A binder for this site on TsaE has to solve a mixed chemical problem. Exposed leucines and aromatic rings lie close to acidic and basic side chains, so covering the nonpolar surface also means approaching charges that need water or a suitable partner. TsaE is a bacterial protein involved in making the tRNA modification threonylcarbamoyladenosine, and the binder is a helical miniprotein of 69 residues. All structures and binding outcomes here are computed, and none has been measured.

The target sequence: MQIMQQKTMYILTKENFSGLPLLPKKGERIFLRGDLGSGKTTISRHIISCLLGIQIPVKSPTYIYYNKYGENIYHFDLYRLQSYDDFVNIGGEEILDNPENICLIEWPELLALRYKPTIDMEILKTEKEDERKVHITLN

The starting binder: QKEYSSSFIDAYASILRRAYQGGFTEEIFEEMKELIESQSDLSEEEKQEVMQIYLDYKRSYYEENGLYQ

Modelled complex:
């Protein structure tokens, strides 16, 4: 069976991703890729706020690896994880394997061989300081 | 789903992250190729599968940056 990817590009501001119409469903995994300062956490905050229907403070979970929001939303930052074994040790597989969970994963390269994203997102800086290109692939 | 060793996963992820940070250069491709070819635990089919995953990331990178092969 041939899998058809859907690709879309948005031009948004780094301070407010309110123009992004993405609303993930249970069981979906979003891989967020982009350089430091590209807006991965800001986009994650926007998505989580939309899912919960309220504005919430979302901080990068770089040093604690993930935060949970509501009953089933998980926001990971794997930048500081040194090994896949560490991802297993923090309970990451149990979280990602649960079909009730929505997972937003910054710096997902550690997972590339074990998990496919349902939504793949690349955030690129442009010549304008406040502007971002956001490429989305739906798998 | 194939289960890969932790050491292979870690090395693969390191190379892929560097590709995204510094570009999908020929030097990075050779590093990934050497890593994959050195895996005695992988069949030729499995080596092709993990190389294709890398190439899919490279293709997406080129498309997103307006660079087509």
């Amino acid at each position: 069976m041939q899998i058809m990817q859907q690709k879309t590009m948005y031009i948004l501001t780094k301070e407010n991703f309110s123009g992004l119409p993405l609303l993930p469903k249970k069981g979906e995994r979003i891989f967020l890729r982009g350089d430091l300062g590209s807006g991965k956490t800001t986009i994650s905050r926007h998505i989580i706020s939309c899912l919960l229907g309220i504005q919430i403070p979302v901080k990068s979970p770089t040093y604690i690896y993930y935060n949970k929001y509501g009953e089933n939303i998980y926001h990971f930052d794997l930048y500081r994880l040194q090994s896949y074994d560490d991802f297993v040790n923090i309970g990451g597989e149990e979280i990602l394997d649960n079909p009730e969970n929505i997972c937003l994963i910054e710096w997902p390269e550690l997972l590339a061989l074990r998990y496919k994203p349902t939504i793949d997102m690349e955030i690129l800086k442009t010549e304008k300081e406040d502007e971002r290109k956001v490429h989305i692939t739906l798998n | 789903q194939k289960e890969y060793s932790s050491s292979f996963i870690d090395a693969y992820a390191s190379i892929l992250r560097r590709a995204y940070q510094g570009g999908f250069t020929e030097e990075i491709f050779e590093e990934m190729k050497e890593l994959i070819e050195s895996q005695s635990d992988l069949s030729e089919e499995e080596k092709q599968e993990v190389m294709q995953i890398y190439l899919d990331y490279k293709r997406s990178y080129y498309e997103e940056n307006g660079l087509y092969q």

Each mutant is built on, and compared with, the best design so far, called the template. Substitutions are always in the binder.

The first mutant changes Arg17 to Glu, and predicted binding is far weaker. From helix 1, the arginine forms a salt bridge with target Glu109 and a hydrogen bond to the backbone of target Tyr79. Glutamate still lies against Glu109 but makes neither interaction, and setting one carboxylate beside another probably adds repulsion.

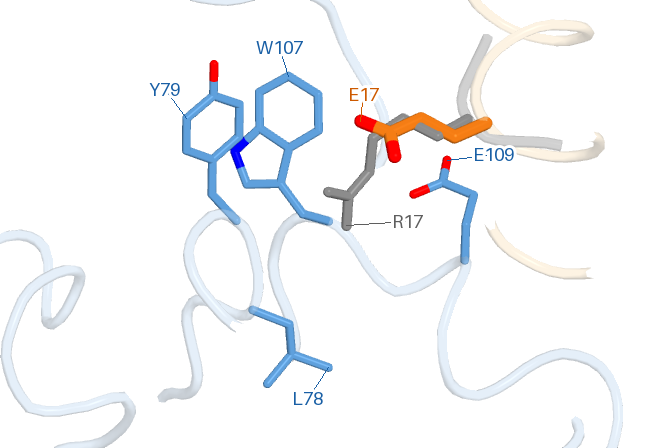
Arg17 to Glu, with the old side chain in gray, the new one in orange, and target Leu78, Tyr79, Trp107 and Glu109 in blue. These views use one predicted model apiece and draw its polar contacts as dashes; a bond that most other predictions lack is treated as absent in the text.

Ala13 to Val underperforms badly in silico. The alanine, a helical turn from binder Arg17, rests on target Leu110, and valine reaches target Glu109 as well. Arg17 gains hydrogen bonds to the target backbone but loses its salt bridge to Glu109. The branched side chain seems to crowd that charge pair apart.

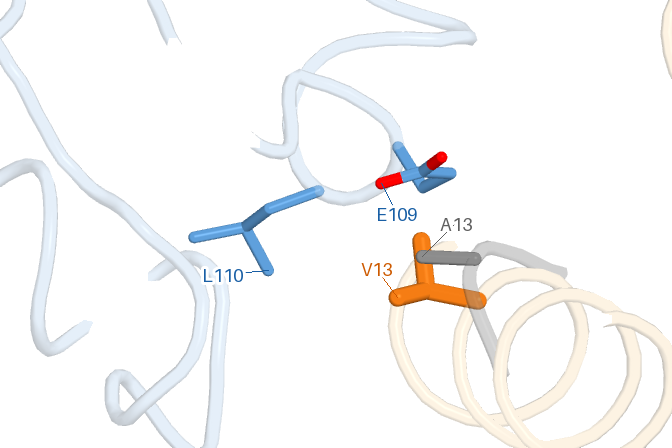
Ala13 to Val beside target Glu109 and Leu110.

With Gln21 to Glu and Glu64 to Lys, predicted binding is weaker. Position 21 only grazes the target in either form. In helix 3, Glu64 sits near the like charge of target Glu122. Lysine turns this into a salt bridge but comes close to target Arg33, so it may trade one repulsion for another. Either substitution could be responsible.

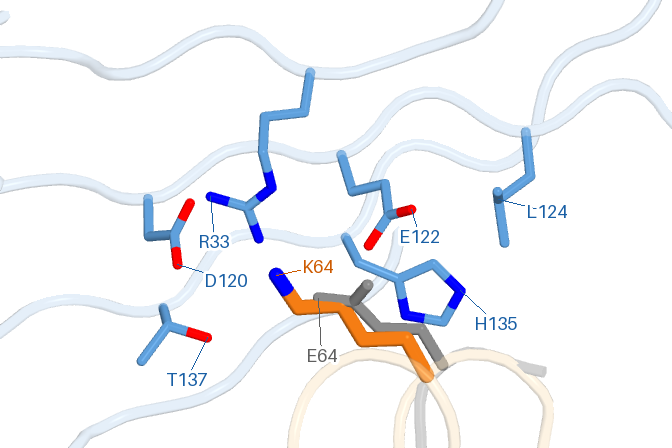
Glu64 to Lys among target Arg33, Glu122 and His135.

Glu64 to Ala outperforms the template in silico and is carried forward. Alanine keeps the contacts with target Glu122 and His135, including a hydrogen bond from its own backbone to His135. The likely gain is relief from repulsion: a small neutral residue conflicts with neither Glu122 nor Arg33 of the target.

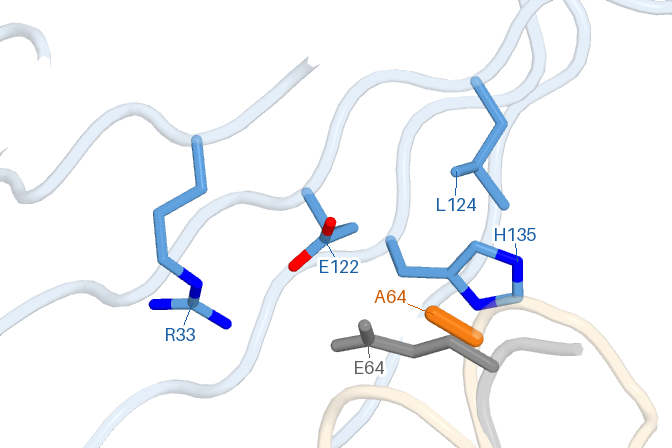
Glu64 to Ala with target Arg33, Glu122, Leu124 and His135.

Ile9 to Met with Asn65 to Leu leaves predicted binding about the same, and the template stays. Methionine holds the contact with target Tyr84 and extends to Leu113, while leucine meets target Leu124 as asparagine does. Binder Ala64 loses its backbone hydrogen bond, which may offset the added nonpolar contact.

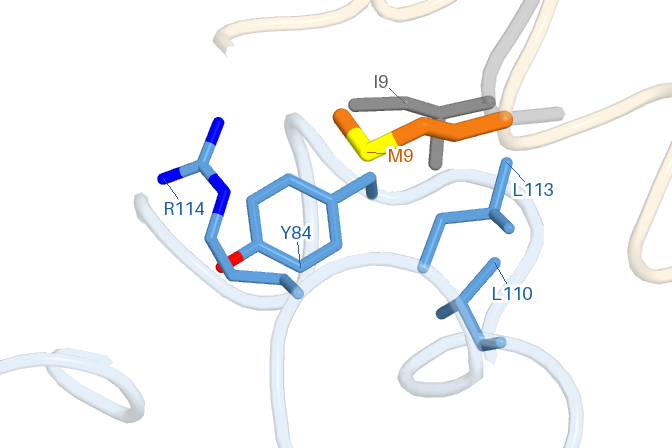
Ile9 to Met near target Tyr84, Leu110, Leu113 and Arg114.

A mutant carrying Asp10 to Tyr and Tyr12 to Ile underperforms in silico. Asp10 accepts a hydrogen bond from the backbone of target Tyr84, whereas tyrosine lies along target Gln82 and Ser83 without that bond. Position 12 touches target Leu113 either way. The missing hydrogen bond is a plausible cause, although the substitutions are not tested separately.

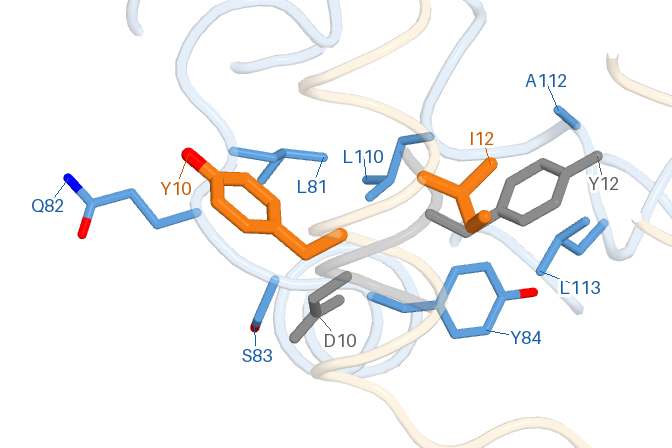
Asp10 to Tyr and Tyr12 to Ile with target Gln82, Ser83, Tyr84 and Leu113.

Glu3 to Asn together with Asn65 to Arg gives stronger predicted binding, and both enter the template. Arg65 keeps the contact with target Leu124 and adds a salt bridge to target Glu122. Arginine suits such a spot because it offers a nonpolar stem and a charged tip. Position 3, in the opening loop, has no lasting contact before or after, so the bridge is the more visible explanation, though removing a negative charge may also contribute.

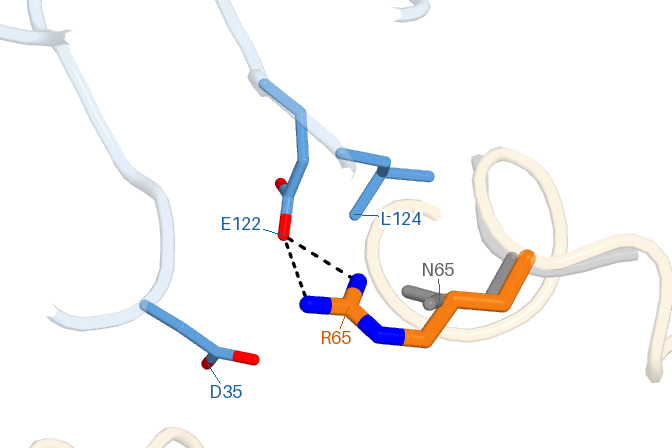
Asn65 to Arg near target Asp35, Glu122 and Leu124.

The combination of Ser60 to Asp, Tyr61 to Phe, Ala64 to Lys and Arg65 to Asn weakens predicted binding. The salt bridge from position 65 to target Glu122 disappears, and Asp60 brings a negative charge near that same glutamate. Lys64 lacks the backbone hydrogen bond to target His135, while position 61 stays marginal. Taken together, the changes suggest a poorer charge match around Glu122.

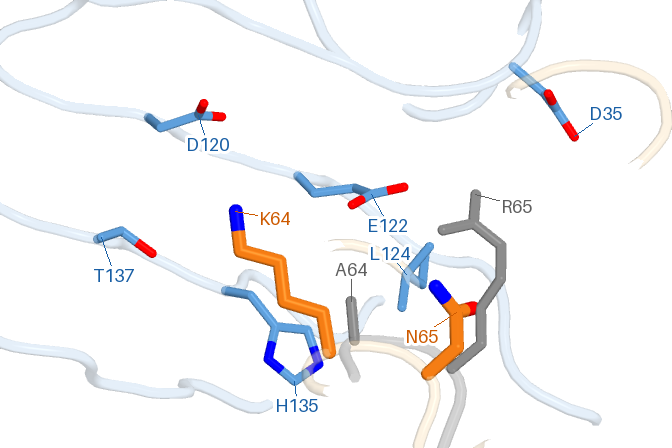
Ala64 to Lys and Arg65 to Asn with target Glu122, Leu124 and His135.

Phe8 to Leu with Ser60 to Asn performs on a par with the template in silico and is not kept. Leucine covers target Leu113 in place of the ring, and Asn60 gains a hydrogen bond to target Lys7. Meanwhile, target Arg33 switches its hydrogen bond from binder Tyr20 to Tyr57. A new polar contact need not bring a net gain, since both partners give up water to form it.

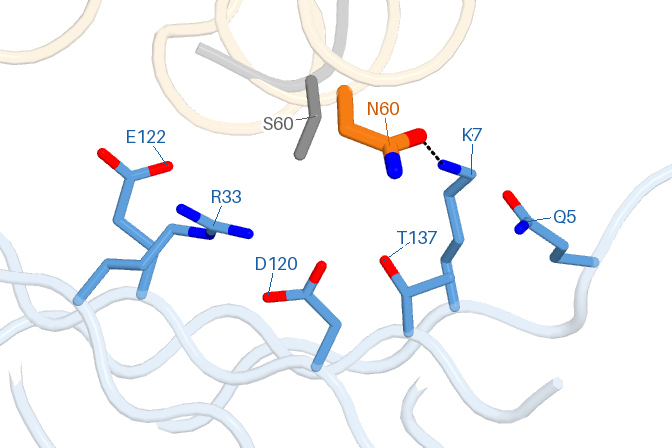
Ser60 to Asn among target Lys7, Arg33 and Glu122.

For Ser60 to Tyr plus Arg65 to Ala, predicted binding is weaker. Tyrosine reaches a hydrogen bond with target Gln5, but alanine cannot pair with target Glu122 and scarcely reaches Leu124. Losing the arginine again coincides with a decline, which supports a role for it without isolating one.

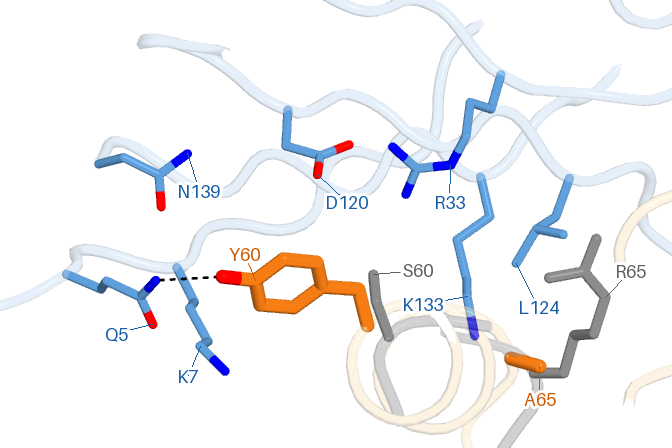
Ser60 to Tyr and Arg65 to Ala with target Gln5, Lys7, Arg33 and Leu124.

A mutant with Lys2 to Phe, Val50 to Ala, Tyr57 to Asn and Ser60 to Asn outperforms the template in silico and replaces it. Tyr57 lies against target Arg33 and Ala112, whereas the smaller Asn57 hydrogen-bonds to Arg33. Asn60 bonds to target Lys7, so neutral amides now face both basic groups. Ala50 largely withdraws from target Leu113, but binder Ile9 now reaches that leucine and binder Ile53 meets Ala112. Position 2 remains peripheral. The gain belongs to the set, especially as Asn60 brings no net benefit when paired with Leu8.

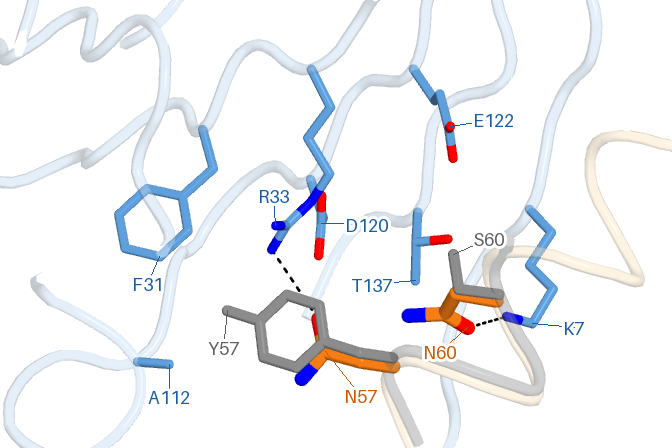
Tyr57 to Asn and Ser60 to Asn with target Lys7, Arg33 and Ala112.

Phe2 to Val, Arg17 to Lys, Ala64 to Leu and Arg65 to Leu together make predicted binding much weaker. In the template, Arg17 bonds to the backbone of target Leu78 and Tyr79, lies against Trp107 and pairs with Glu109. Lysine retains only a touch on Glu109, suggesting that positive charge alone cannot replace the flat guanidinium group. Leu64 adds contact, but Leu65 forfeits the bridge to target Glu122, so there are several candidate causes.

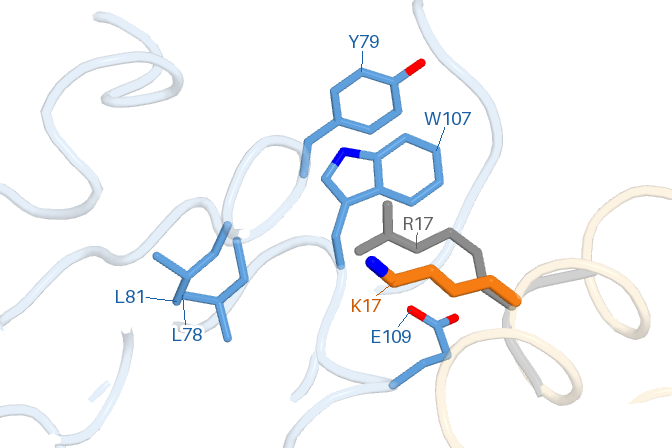
Arg17 to Lys with target Leu78, Tyr79, Trp107 and Glu109.

With Tyr12 to Trp, Ala50 to Leu, Asn60 to His and Glu63 to Asn, the mutant underperforms by a wide margin in silico. Target Lys7 loses its partners: His60 bonds to target Glu122 instead, and Asn63 gives up the glutamate's salt bridge. The larger residues at 12 and 50 find no new target partners, and binder Ile9 and Ile53 lose some packing. Both kinds of loss may matter.

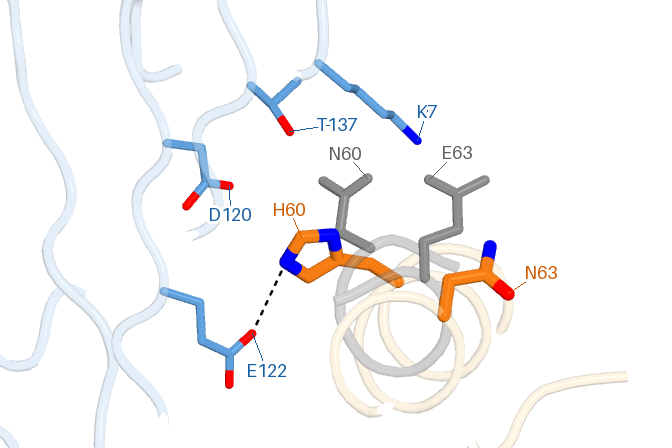
Asn60 to His and Glu63 to Asn near target Lys7, Asp120 and Glu122.

Combining Phe2 to Leu, Tyr4 to Trp, Ala13 to Arg and Asn57 to Thr sharply weakens predicted binding. The loop residues stay near target Leu113 and Arg114, but Thr57 drops the hydrogen bond to target Arg33. Arg13 bonds to the backbone of target Leu81 and Gln82, while binder Arg17 loses its bridge to Glu109. This echoes Val13 and again suggests that bulk here disturbs the neighboring arginine.

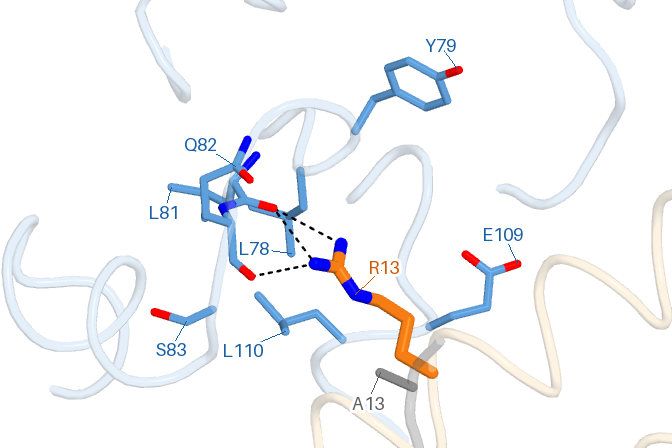
Ala13 to Arg among target Leu81, Gln82, Glu109 and Leu110.

Glu63 to Gln makes little difference to predicted binding, and the template keeps glutamate. Glutamine still lies along target Lys7 and replaces the salt bridge with a hydrogen bond. A polar partner of adequate reach appears sufficient here, with or without a charge.

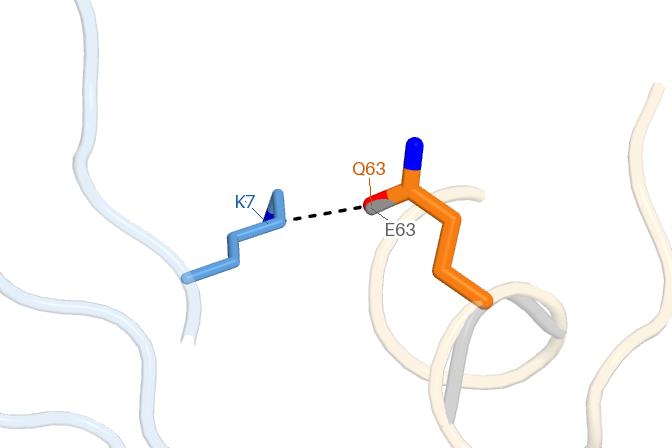
Glu63 to Gln beside target Lys7.

The mutant with Leu16 to Val, Asn57 to Glu, Glu63 to Asp and Ala64 to Ser underperforms in silico. Its polar contacts look reasonable: Glu57 pairs with target Arg33, Asp63 with target Lys7, and Ser64 bonds to target Glu122. However, the shorter Val16 nearly loses target Glu109, and binder Tyr20 and Ile53 also shed contacts. The polar gains may fail to repay the lost packing.

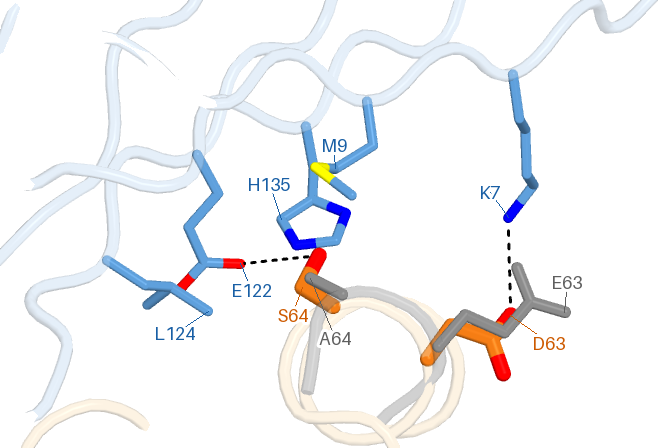
Ala64 to Ser and Glu63 to Asp with target Lys7, Glu122 and His135.

After Gln21 to His, predicted binding is essentially unchanged, so glutamine stays. The histidine ring settles against target Trp107, which glutamine only brushes, but the closer contact apparently adds little.

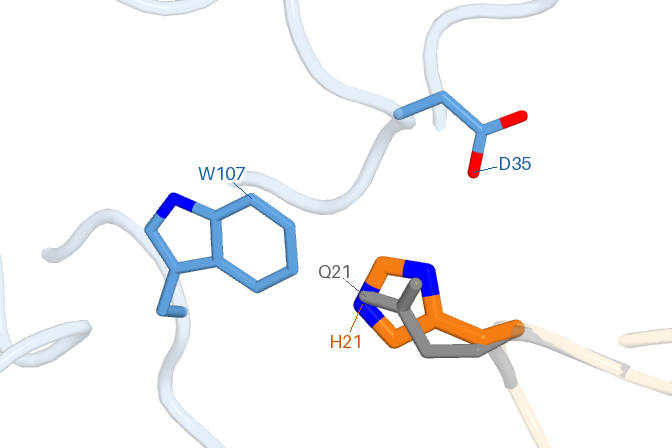
Gln21 to His near target Asp35 and Trp107.

Tyr4 to Asp with Ala13 to Lys underperforms severely in silico. No reliable arrangement of the complex emerges, so there are no new contacts to interpret. In the template, Tyr4 covers target Leu113 and Ala13 meets target Leu110. Charged replacements would be expected to suit those leucines poorly, and lysine is also much larger than alanine.

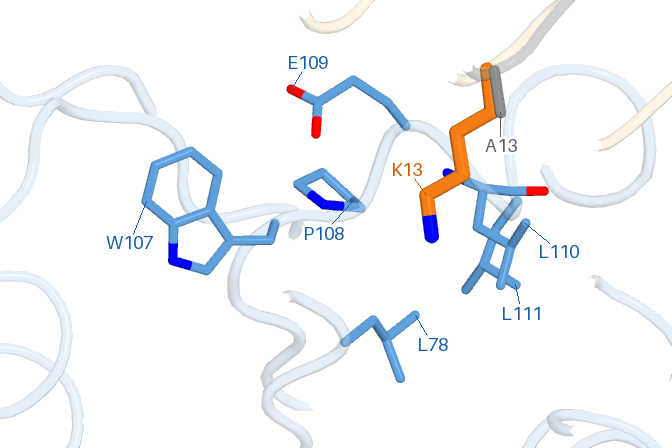
Ala13 to Lys, laid onto the template's pose, with target Leu78, Trp107, Glu109 and Leu110.

Tyr4 to Arg plus Leu16 to Tyr gives far weaker predicted binding. Arg4 leaves target Leu113 and finds no steady partner. Tyr16 keeps contact with target Glu109 and extends to Ala112, while binder Ile53 loses both Ala112 and Leu113, and binder Ile9 loses Leu113. The nonpolar cluster seems to loosen, through the missing ring at 4, the extra bulk at 16, or both.

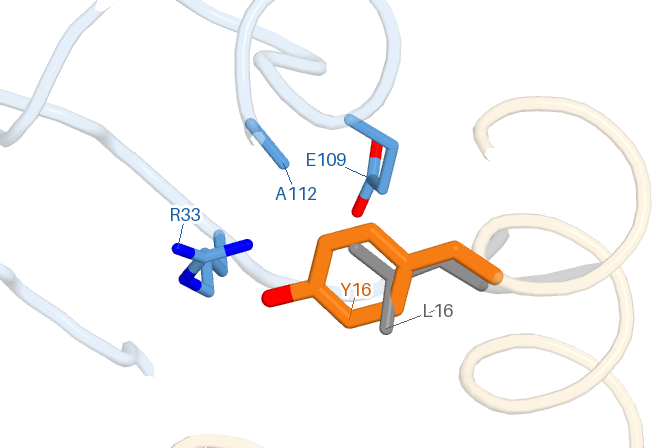
Leu16 to Tyr with target Arg33, Glu109 and Ala112.

The best design overall is the template carrying Lys2 to Phe, Glu3 to Asn, Val50 to Ala, Tyr57 to Asn, Ser60 to Asn, Glu64 to Ala and Asn65 to Arg. Its predicted binding is far stronger than that of the starting binder, and its interface is modelled with confidence.

Its sequence: QFNYSSSFIDAYASILRRAYQGGFTEEIFEEMKELIESQSDLSEEEKQEAMQIYLDNKRNYYEARGLYQ

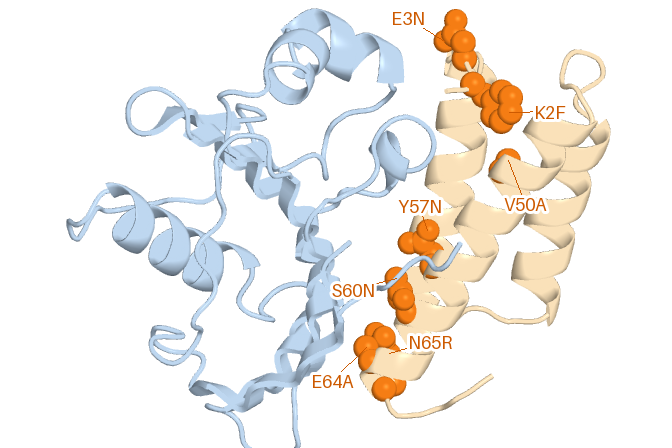
The final complex, with the target in pale blue, the binder in pale orange and the side chains that differ from the start as orange spheres.

Against this target, the predictions favor a binder whose first helix presents arginine at 17, to engage target Glu109 and the nearby backbone, with a residue as small as alanine at 13. They also favor nonpolar cover for target Leu113, supplied by binder Tyr4, Phe8, Ile9, Tyr12 and Ile53, with some latitude at 8 and 9. Binder Asp10 and Leu16 look worth keeping, although that evidence comes only from combined substitutions.

Along helix 3, the favored pattern is asparagine at 57 and 60 facing target Arg33 and Lys7, glutamate or glutamine at 63 for that same lysine, alanine at 64, and arginine at 65 for target Glu122. Of these, only the choices at 63 and 64 are tested alone. The predictions argue against bulk at 13, replacing Arg17, a charged residue at 4, acidic side chains beside target Glu122, and leaving target Lys7 without a partner.